# Fitting a minibinder to a phage tail protein

The surface this binder covers is a patchwork. A loop of proline, glycine, threonine and aspartate lies along one side, a helix offers a tyrosine, an alanine and a lysine, and neighboring strands mix small side chains with charged ones. It belongs to a phage major tail protein of the TP901-1 family, from Bacillales.

The target sequence: MALEYTGSDIIYLVSIPGTDGETYVRPFNQTDGTTSVEADDIELETKDKSETNYGKVSQTVSFGGIMTTGDEAFPYMLNALRKKQYVSITELDMKTKKGEKGVYKLNSFERDNGVGDNVSLSVEAALSGEVTEVTLTDVPEGAPANKADETPDTPAA

The starting design, a minibinder of 90 residues: SEESEKKAAKINFSFLENMVDWLEDQAEEVVDEDNKEEVEEIEKKIEEVKEQIKEAIENKDFRLARLLMRLLDALISQFYKLVQLIKKNQ

The two are predicted to dock like this:
């Protein structure tokens, strides 16, 4: 087992309705992702002193994927953004099965459909409130392998 | 503080509301004459609980709000199962 992490060891999950109220789904064919945690500065500048202190701390996530038949996660997020509603996103460490779960406001959803390319999707979201730690017993499955059809149907997202 | 708890409750409720809205959209695509009344019944129950949650949060009764959100979560599970059953029968 490698001690170092690679990009495939960190994935993002989206919570959607399921048998137990909430189920974690893995967006199909995830590509790059980023979690960014930043703090603003509060500056005090007087004739006597100059100080910098911590202001508001914010967290954003962004991740992408390839538009894939059967994926529910990206369409779920697009629908939430259009309806001005929140989604729960979990950043999962696949080595430990521990994740940081939070409720996010979507800032953007992009669909890039250049001729001759796969359709790529990307989202950016801002954390509302705080993250909590979750531990999963099973990692949700990613996209299934292509089977009988050479041109899979395109999801609505 | 009460303001912090109220904000957390509103955020959690918004997450559950989105799950409901998604299920309602899914149900609309598959509902027919044979199952319309059953779907409307669970949607009515969900709407009643949503209004109770809103009231509990405004009254700063956060213990009641959490209990009601657990009930809503159970209703979401029932609604999901109903929608899946309808899809399977089609």
């Amino acid at each position: 087992m490698a001690l170092e992490y690679t990009g495939s060891d960190i994935i993002y999950l989206v919570s959607i309705p399921g048998t137990d109220g909430e189920t974690y789904v893995r967006p199909f064919n995830q590509t790059d992702g980023t979690t960014s945690v930043e703090a603003d500065d509060i500056e005090l500048e007087t004739k006597d002193k100059s100080e910098t202190n911590y202001g508001k701390v914010s967290q954003t996530v962004s991740f992408g994927g390839i538009m894939t038949t059967g994926d529910e996660a990206f369409p779920y997020m697009l629908n939430a953004l259009r309806k001005k509603q929140y989604v729960s996103i979990t950043e999962l460490d696949m080595k430990t099965k521990k994740g940081e779960k939070g409720v996010y406001k979507l800032n953007s959803f992009e669909r890039d459909n250049g001729v001759g390319d796969n359709v790529s999707l990307s989202v950016e979201a801002a954390l509302s409130g705080e993250v909590t730690e979750v531990t999963l017993t099973d990692v949700p499955e990613g996209a299934p392998a292509n089977k009988a059809d050479e041109t899979p149907d395109t999801p609505a997202a | 503080s009460e303001e912090s708890e109220k904000k957390a409750a509103k955020i959690n409720f918004s997450f559950l509301e989105n799950m409901v809205d998604w299920l309602e959209d899914q149900a609309e695509e598959v509902v027919d004459e044979d199952n319309k009344e059953e779907v409307e019944e669970i949607e009515k129950k969900i709407e009643e609980v949503k209004e109770q949650i809103k009231e509990a949060i405004e009254n700063k009764d956060f213990r009641l709000a959490r209990l009601l959100m657990r009930l809503l979560d159970a209703l979401i599970s029932q609604f999901y199962k109903l929608v899946q059953l309808i899809k399977k029968n089609q």

All structures and binding effects here are computed predictions, and experiments might show something different.

The binder meets the target with its first and third helices. Helix 1 runs from target V103 and S128 toward target Y76 and K83, while helix 3 lies along the target loop from G18 to G21. Each trial alters the best design so far, called the baseline, and is compared with it. Changes are always in the binder.

## Helix 1 around target P17

Trial 1 makes two changes in helix 1: E to K at position 17 and M to I at position 19. Binder E17 only grazes target Q85, whereas M19 rests against target I16, P17 and E22. The prediction is a large regression from the baseline, and the pair is dropped. The variant cannot be placed reliably on the target. Isoleucine, branched close to the backbone, may fit poorly where flexible methionine lies, but the charge reversal could also contribute.

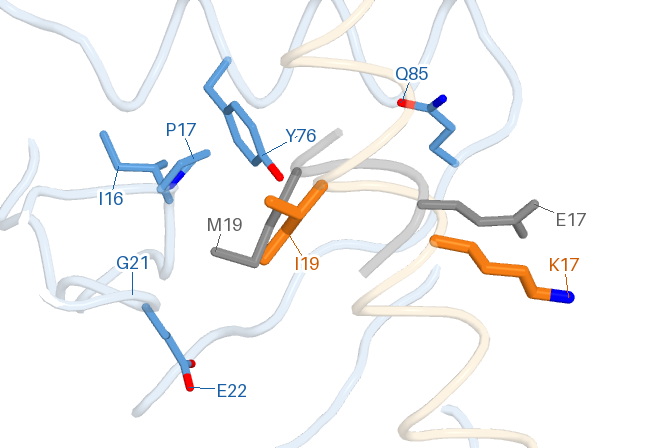
M to I at position 19 and E to K at position 17 near target I16, P17, E22 and Q85, with old side chains gray, new ones orange and target residues blue. These views use one predicted model apiece and draw its polar contacts as dashes; the text goes by what most predictions agree on, which may be fewer bonds.

Trial 2 combines F to K at position 15 with M to N at position 19. Binder F15 lies on target S15 and S88, one turn from the methionine on target I16, P17 and E22. Predicted binding is judged about equivalent, so the baseline stays. K15 forms a salt bridge with target E22 and touches S88 and V103, while N19 keeps target P17 and hydrogen bonds to E22 and Y76. New polar contacts may roughly repay the lost hydrophobic ones.

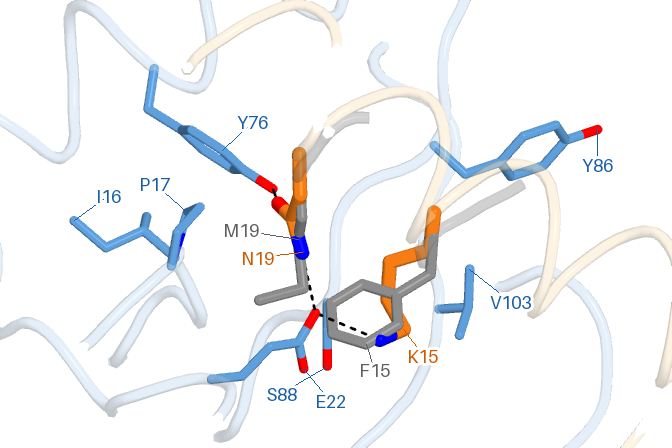
F to K at position 15 and M to N at position 19, with target P17, E22, Y76, S88 and V103.

Trial 3 changes W to Y at position 22, where the tryptophan spreads over target P17, P75, Y76 and N79. Introduced into this binder, it is a setback for predicted binding and is not kept. No dependable bound arrangement emerges. The broad tryptophan ring may supply packing that this version of the interface relies on.

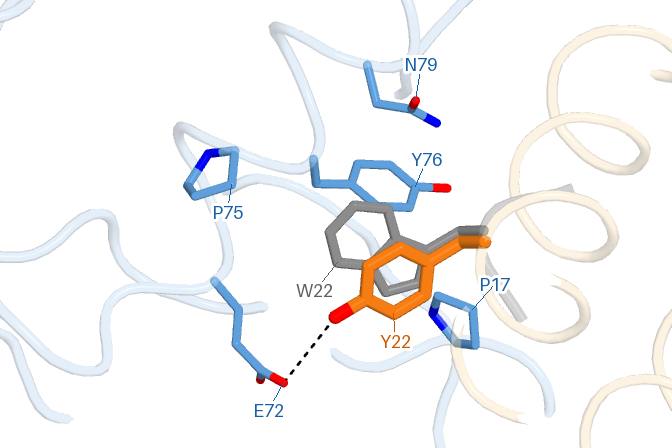
W to Y at position 22, beside target P17, P75, Y76 and N79.

Trial 4 pairs W to T at position 22 with I to S at position 76. The tryptophan covers that same patch, and binder I76, in helix 3, brushes target P17 and G21. Make both changes and what you get is a decline in predicted binding, so neither stays. Again there is no trustworthy placement. Both changes remove hydrophobic surface, a plausible cost that cannot be divided between them.

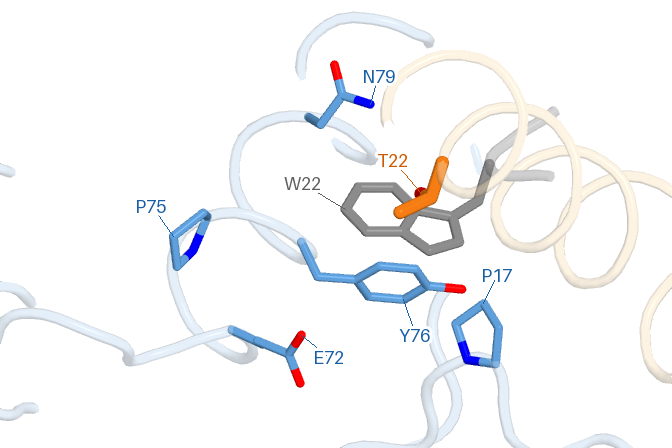
W to T at position 22, beside target P17, P75, Y76 and N79.

Trial 5 changes M to Y at position 19, replacing only the side chain on target I16, P17 and E22. This is predicted to be a far poorer binder than the baseline, and methionine remains. The bound arrangement is uncertain, but the variants at this position suggest a limit on shape: slender methionine and small asparagine can be accommodated, while a rigid ring may not fit.

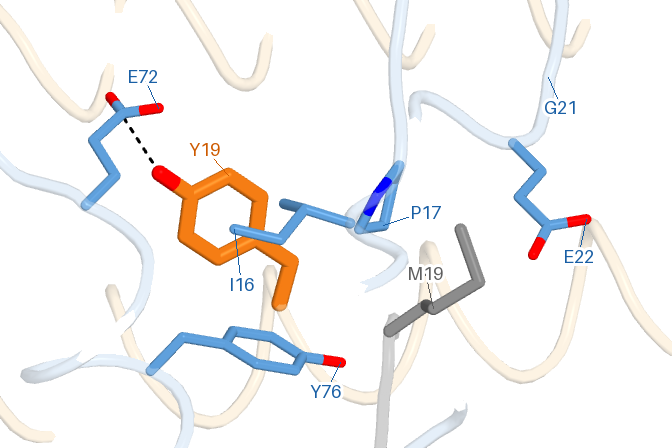
M to Y at position 19, among target I16, P17, E22 and Y76.

## The target loop and the rim of the interface

Trial 6 changes I to L at position 76, which lightly touches target P17 and G21. It yields a binder predicted to match the baseline, and is not adopted. Leucine only skims target G21, so rearranging a hydrophobic side chain at such a marginal contact probably matters little.

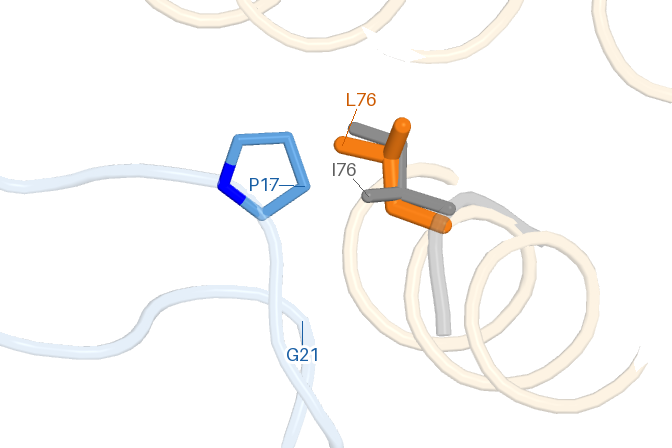
I to L at position 76, near target P17 and G21.

Trial 7 changes D to K at position 73 in helix 3, where the aspartate makes glancing contact with target D20 and G21. The prediction is an improvement on the baseline, and K73 is carried forward. The lysine lies against target G21 and forms a salt bridge with target E22. With D20 and E22 close together, this stretch of the target is acidic, and it probably prefers a long, positive side chain to a short, negative one.

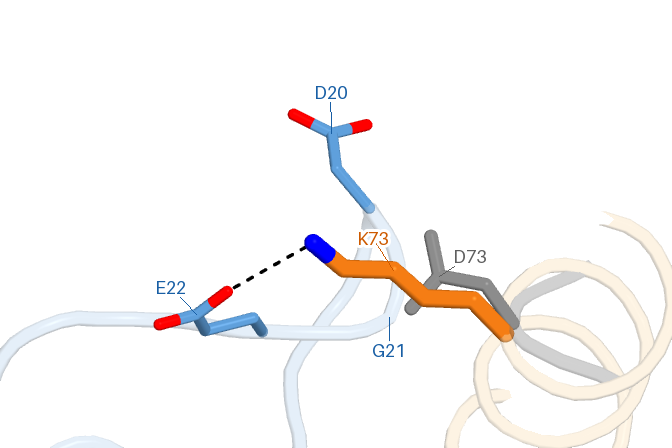
D to K at position 73, facing target D20, G21 and E22.

Trial 8 combines Q to S at position 26 with S to T at position 77. Binder Q26, in helix 1, has no lasting target contact; S77, in helix 3, hydrogen bonds to the backbone of target T19 and touches D20. Computed binding is judged worse, and both changes are discarded. S26 also stays clear of the target, while T77 rests on target T19 and bonds to the backbone of G21 instead. The extra methyl group may disturb the fit to the loop, though serine at position 26 could also make helix 1 less stable.

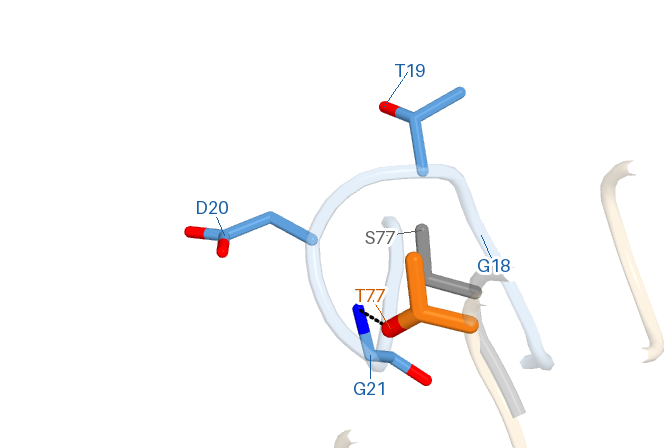
S to T at position 77, along target G18, T19, D20 and G21.

Trial 9 changes Q to M at position 26, that same unengaged glutamine. This is a neutral change for predicted binding, and the baseline stands. Methionine finds no steady partner either, so its hydrophobic surface presumably goes unused.

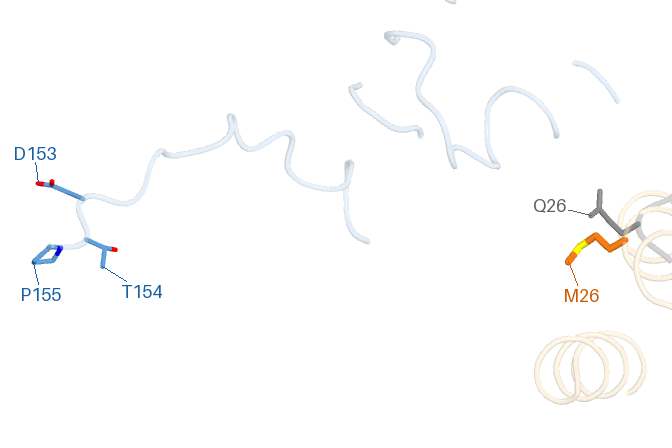
Q to M at position 26, with target D153, T154 and P155.

## Facing the target helix

Trial 10 changes N to F at position 18, in helix 1. The asparagine hydrogen bonds to target Y76 and touches A80 and Q85. Make this change and you get a large improvement in predicted binding, which sets a new baseline. The ring nestles among target Y76, N79, A80, Q85 and V87. Nearby, binder F15 shifts from target S15 toward E22 and V103, and binder D21 gains a salt bridge with target K83, while some contact with target Y86 is lost. Filling this partly hydrophobic patch appears to be worth much more than the old hydrogen bond.

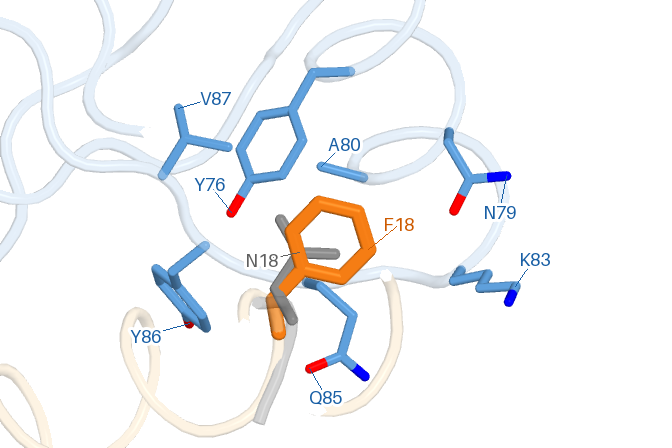
N to F at position 18, among target Y76, N79, A80, Q85 and V87.

Trial 11 pairs F to M at position 18 with S to D at position 77. The phenylalanine occupies the patch just described, and the serine holds the backbone of target T19 and touches D20. The variant is expected to bind more poorly than the baseline and is set aside. M18 keeps most of the patch but loses target V87. D77 bonds to the backbone of target D20, yet brings its negative charge close to that residue's own. Thinner packing, repulsion or both could be responsible.

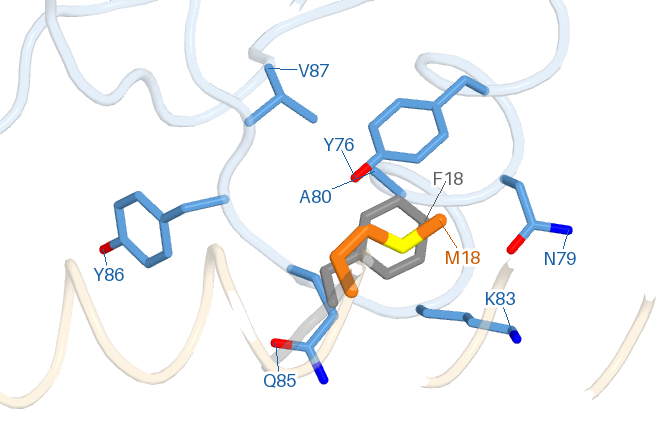
F to M at position 18, among target Y76, N79, A80, Q85 and V87.

Trial 12 changes D to S at position 25, where helix 1 makes a salt bridge with target K83. It yields a binder with about the same modelled affinity, so D25 stays. Serine hydrogen bonds to the same lysine, which suggests that a neutral polar partner is enough here.

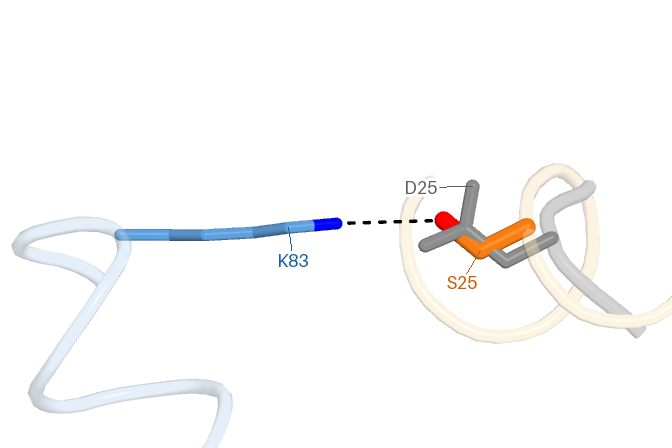
D to S at position 25, next to target K83.

## Helix 1 across the target strands and helix

Trial 13 changes N to F at position 12, where the asparagine just reaches target V103. The prediction is a regression from the baseline, and N12 is retained. The new ring makes no consistent target contact, although binder S14 gains a hydrogen bond to target Q85 and binder F15 regains target S15. These contacts do not explain the decline.

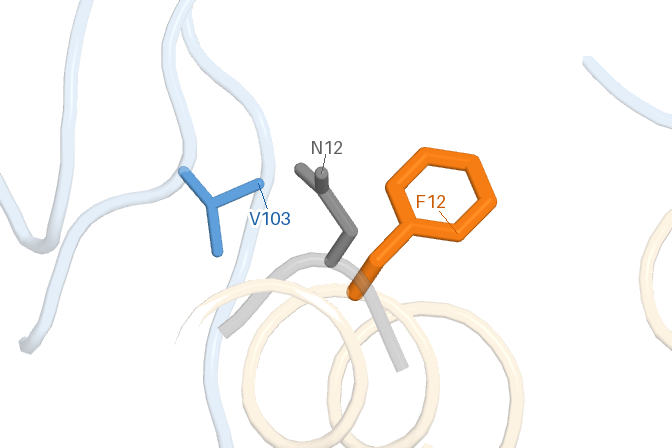
N to F at position 12, near target V103.

Trial 14 combines F to Y at position 15 with W to Y at position 22. Binder F15 now lies on target E22, V87, S88 and V103, and W22 covers target P17, P75, Y76 and N79. Predicted binding is judged better, and both tyrosines enter the baseline. Y15 keeps the ring's contacts and adds hydrogen bonds to target E22 and K101, while Y22 retains only target P17 and Y76.

The added bonds are an appealing explanation, but no trial isolates Y15. Y22 alone is a predicted setback in trial 3, before F18 and K73 are present, so its cost may be outweighed here or may vanish among different neighbors.

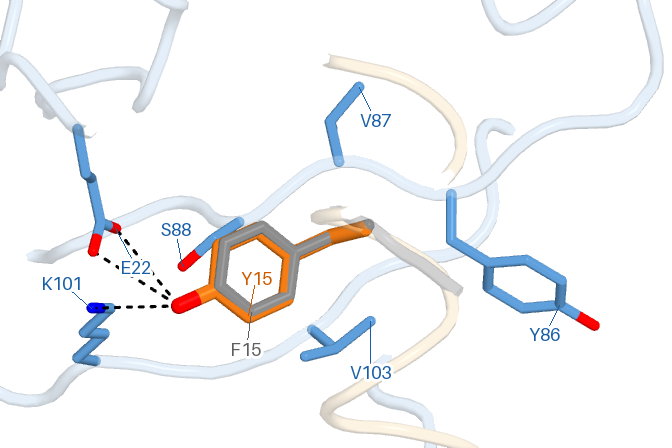
F to Y at position 15, with target E22, V87, S88, K101 and V103.

Trial 15 pairs F to Y at position 18 with D to N at position 21. Binder F18 sits among target Y76, N79, A80, Q85 and V87, while D21 has no steady contact in this baseline. The variant is predicted to bind on par with the baseline and is not taken up. Y18 keeps most of the packing and hydrogen bonds to target N79 and the backbone of Y76 and A80; N21 bonds to target Q85. Polar groups must shed water to make such bonds, which may cancel the benefit.

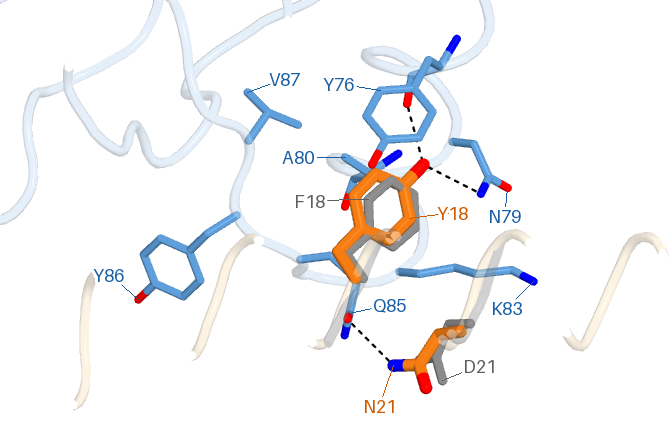
F to Y at position 18 and D to N at position 21, with target Y76, N79, A80, Q85 and V87.

Trial 16 changes I to W at position 11, which leans on target V103 and S128. It yields a binder predicted to be about equivalent to the baseline, so isoleucine stays. Tryptophan keeps those contacts and adds target Y86, but at this end of the interface the larger ring may remain too exposed to help.

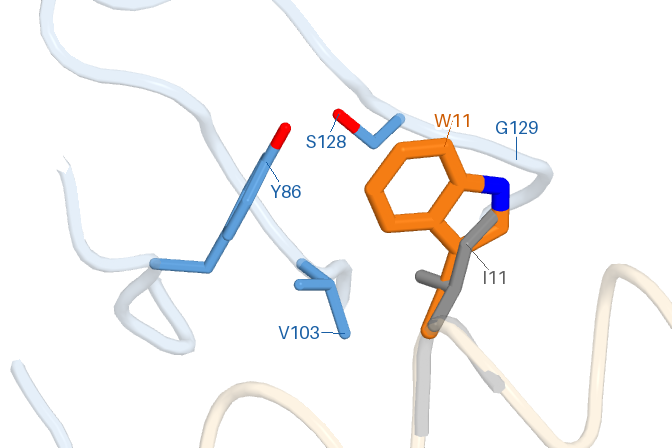
I to W at position 11, near target Y86, V103 and S128.

## The interface as a whole

The best design is the one from trial 14, predicted to bind far better than the start. It carries F to Y at position 15, N to F at position 18, W to Y at position 22 and D to K at position 73.

Its sequence: SEESEKKAAKINFSYLEFMVDYLEDQAEEVVDEDNKEEVEEIEKKIEEVKEQIKEAIENKDFRLARLLMRLLKALISQFYKLVQLIKKNQ

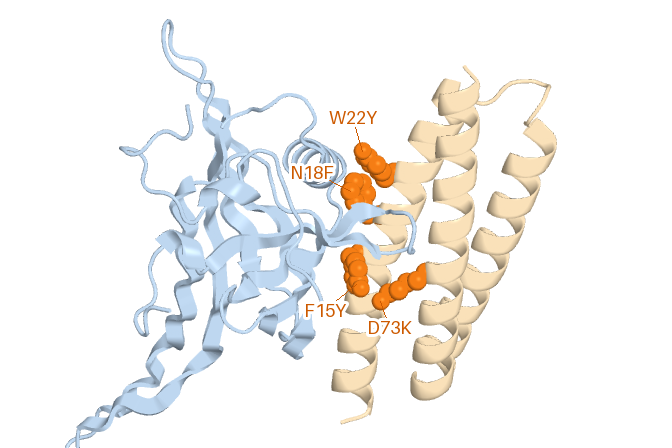
The whole final complex, with the target pale blue, the binder pale orange and side chains that differ from the start as orange spheres.

On helix 1, the predictions favor an aromatic ring at binder position 18, either phenylalanine or tyrosine, reaching from target Y76 to V87. Alongside it they favor the tyrosine pair at positions 15 and 22, the first bonding to target E22 and K101 and the second covering target P17 and Y76. Flexible methionine suits position 19, and either aspartate or serine at position 25 can meet target K83. On helix 3, they favor lysine at position 73 opposite target E22 and a small, neutral serine at position 77 against the loop backbone. Binder L23, Y80 and K81 also touch the target between P17 and T19, but are untested.

The predictions argue against a bulky ring at position 19, phenylalanine at position 12, and shrinking position 22 in an otherwise unchanged starting design. Isoleucine at position 19 and threonine or aspartate at position 77 also look unfavorable, though each appears only alongside another change. Hydrophobic swaps at the rim, at positions 11, 26 and 76, bring no predicted gain.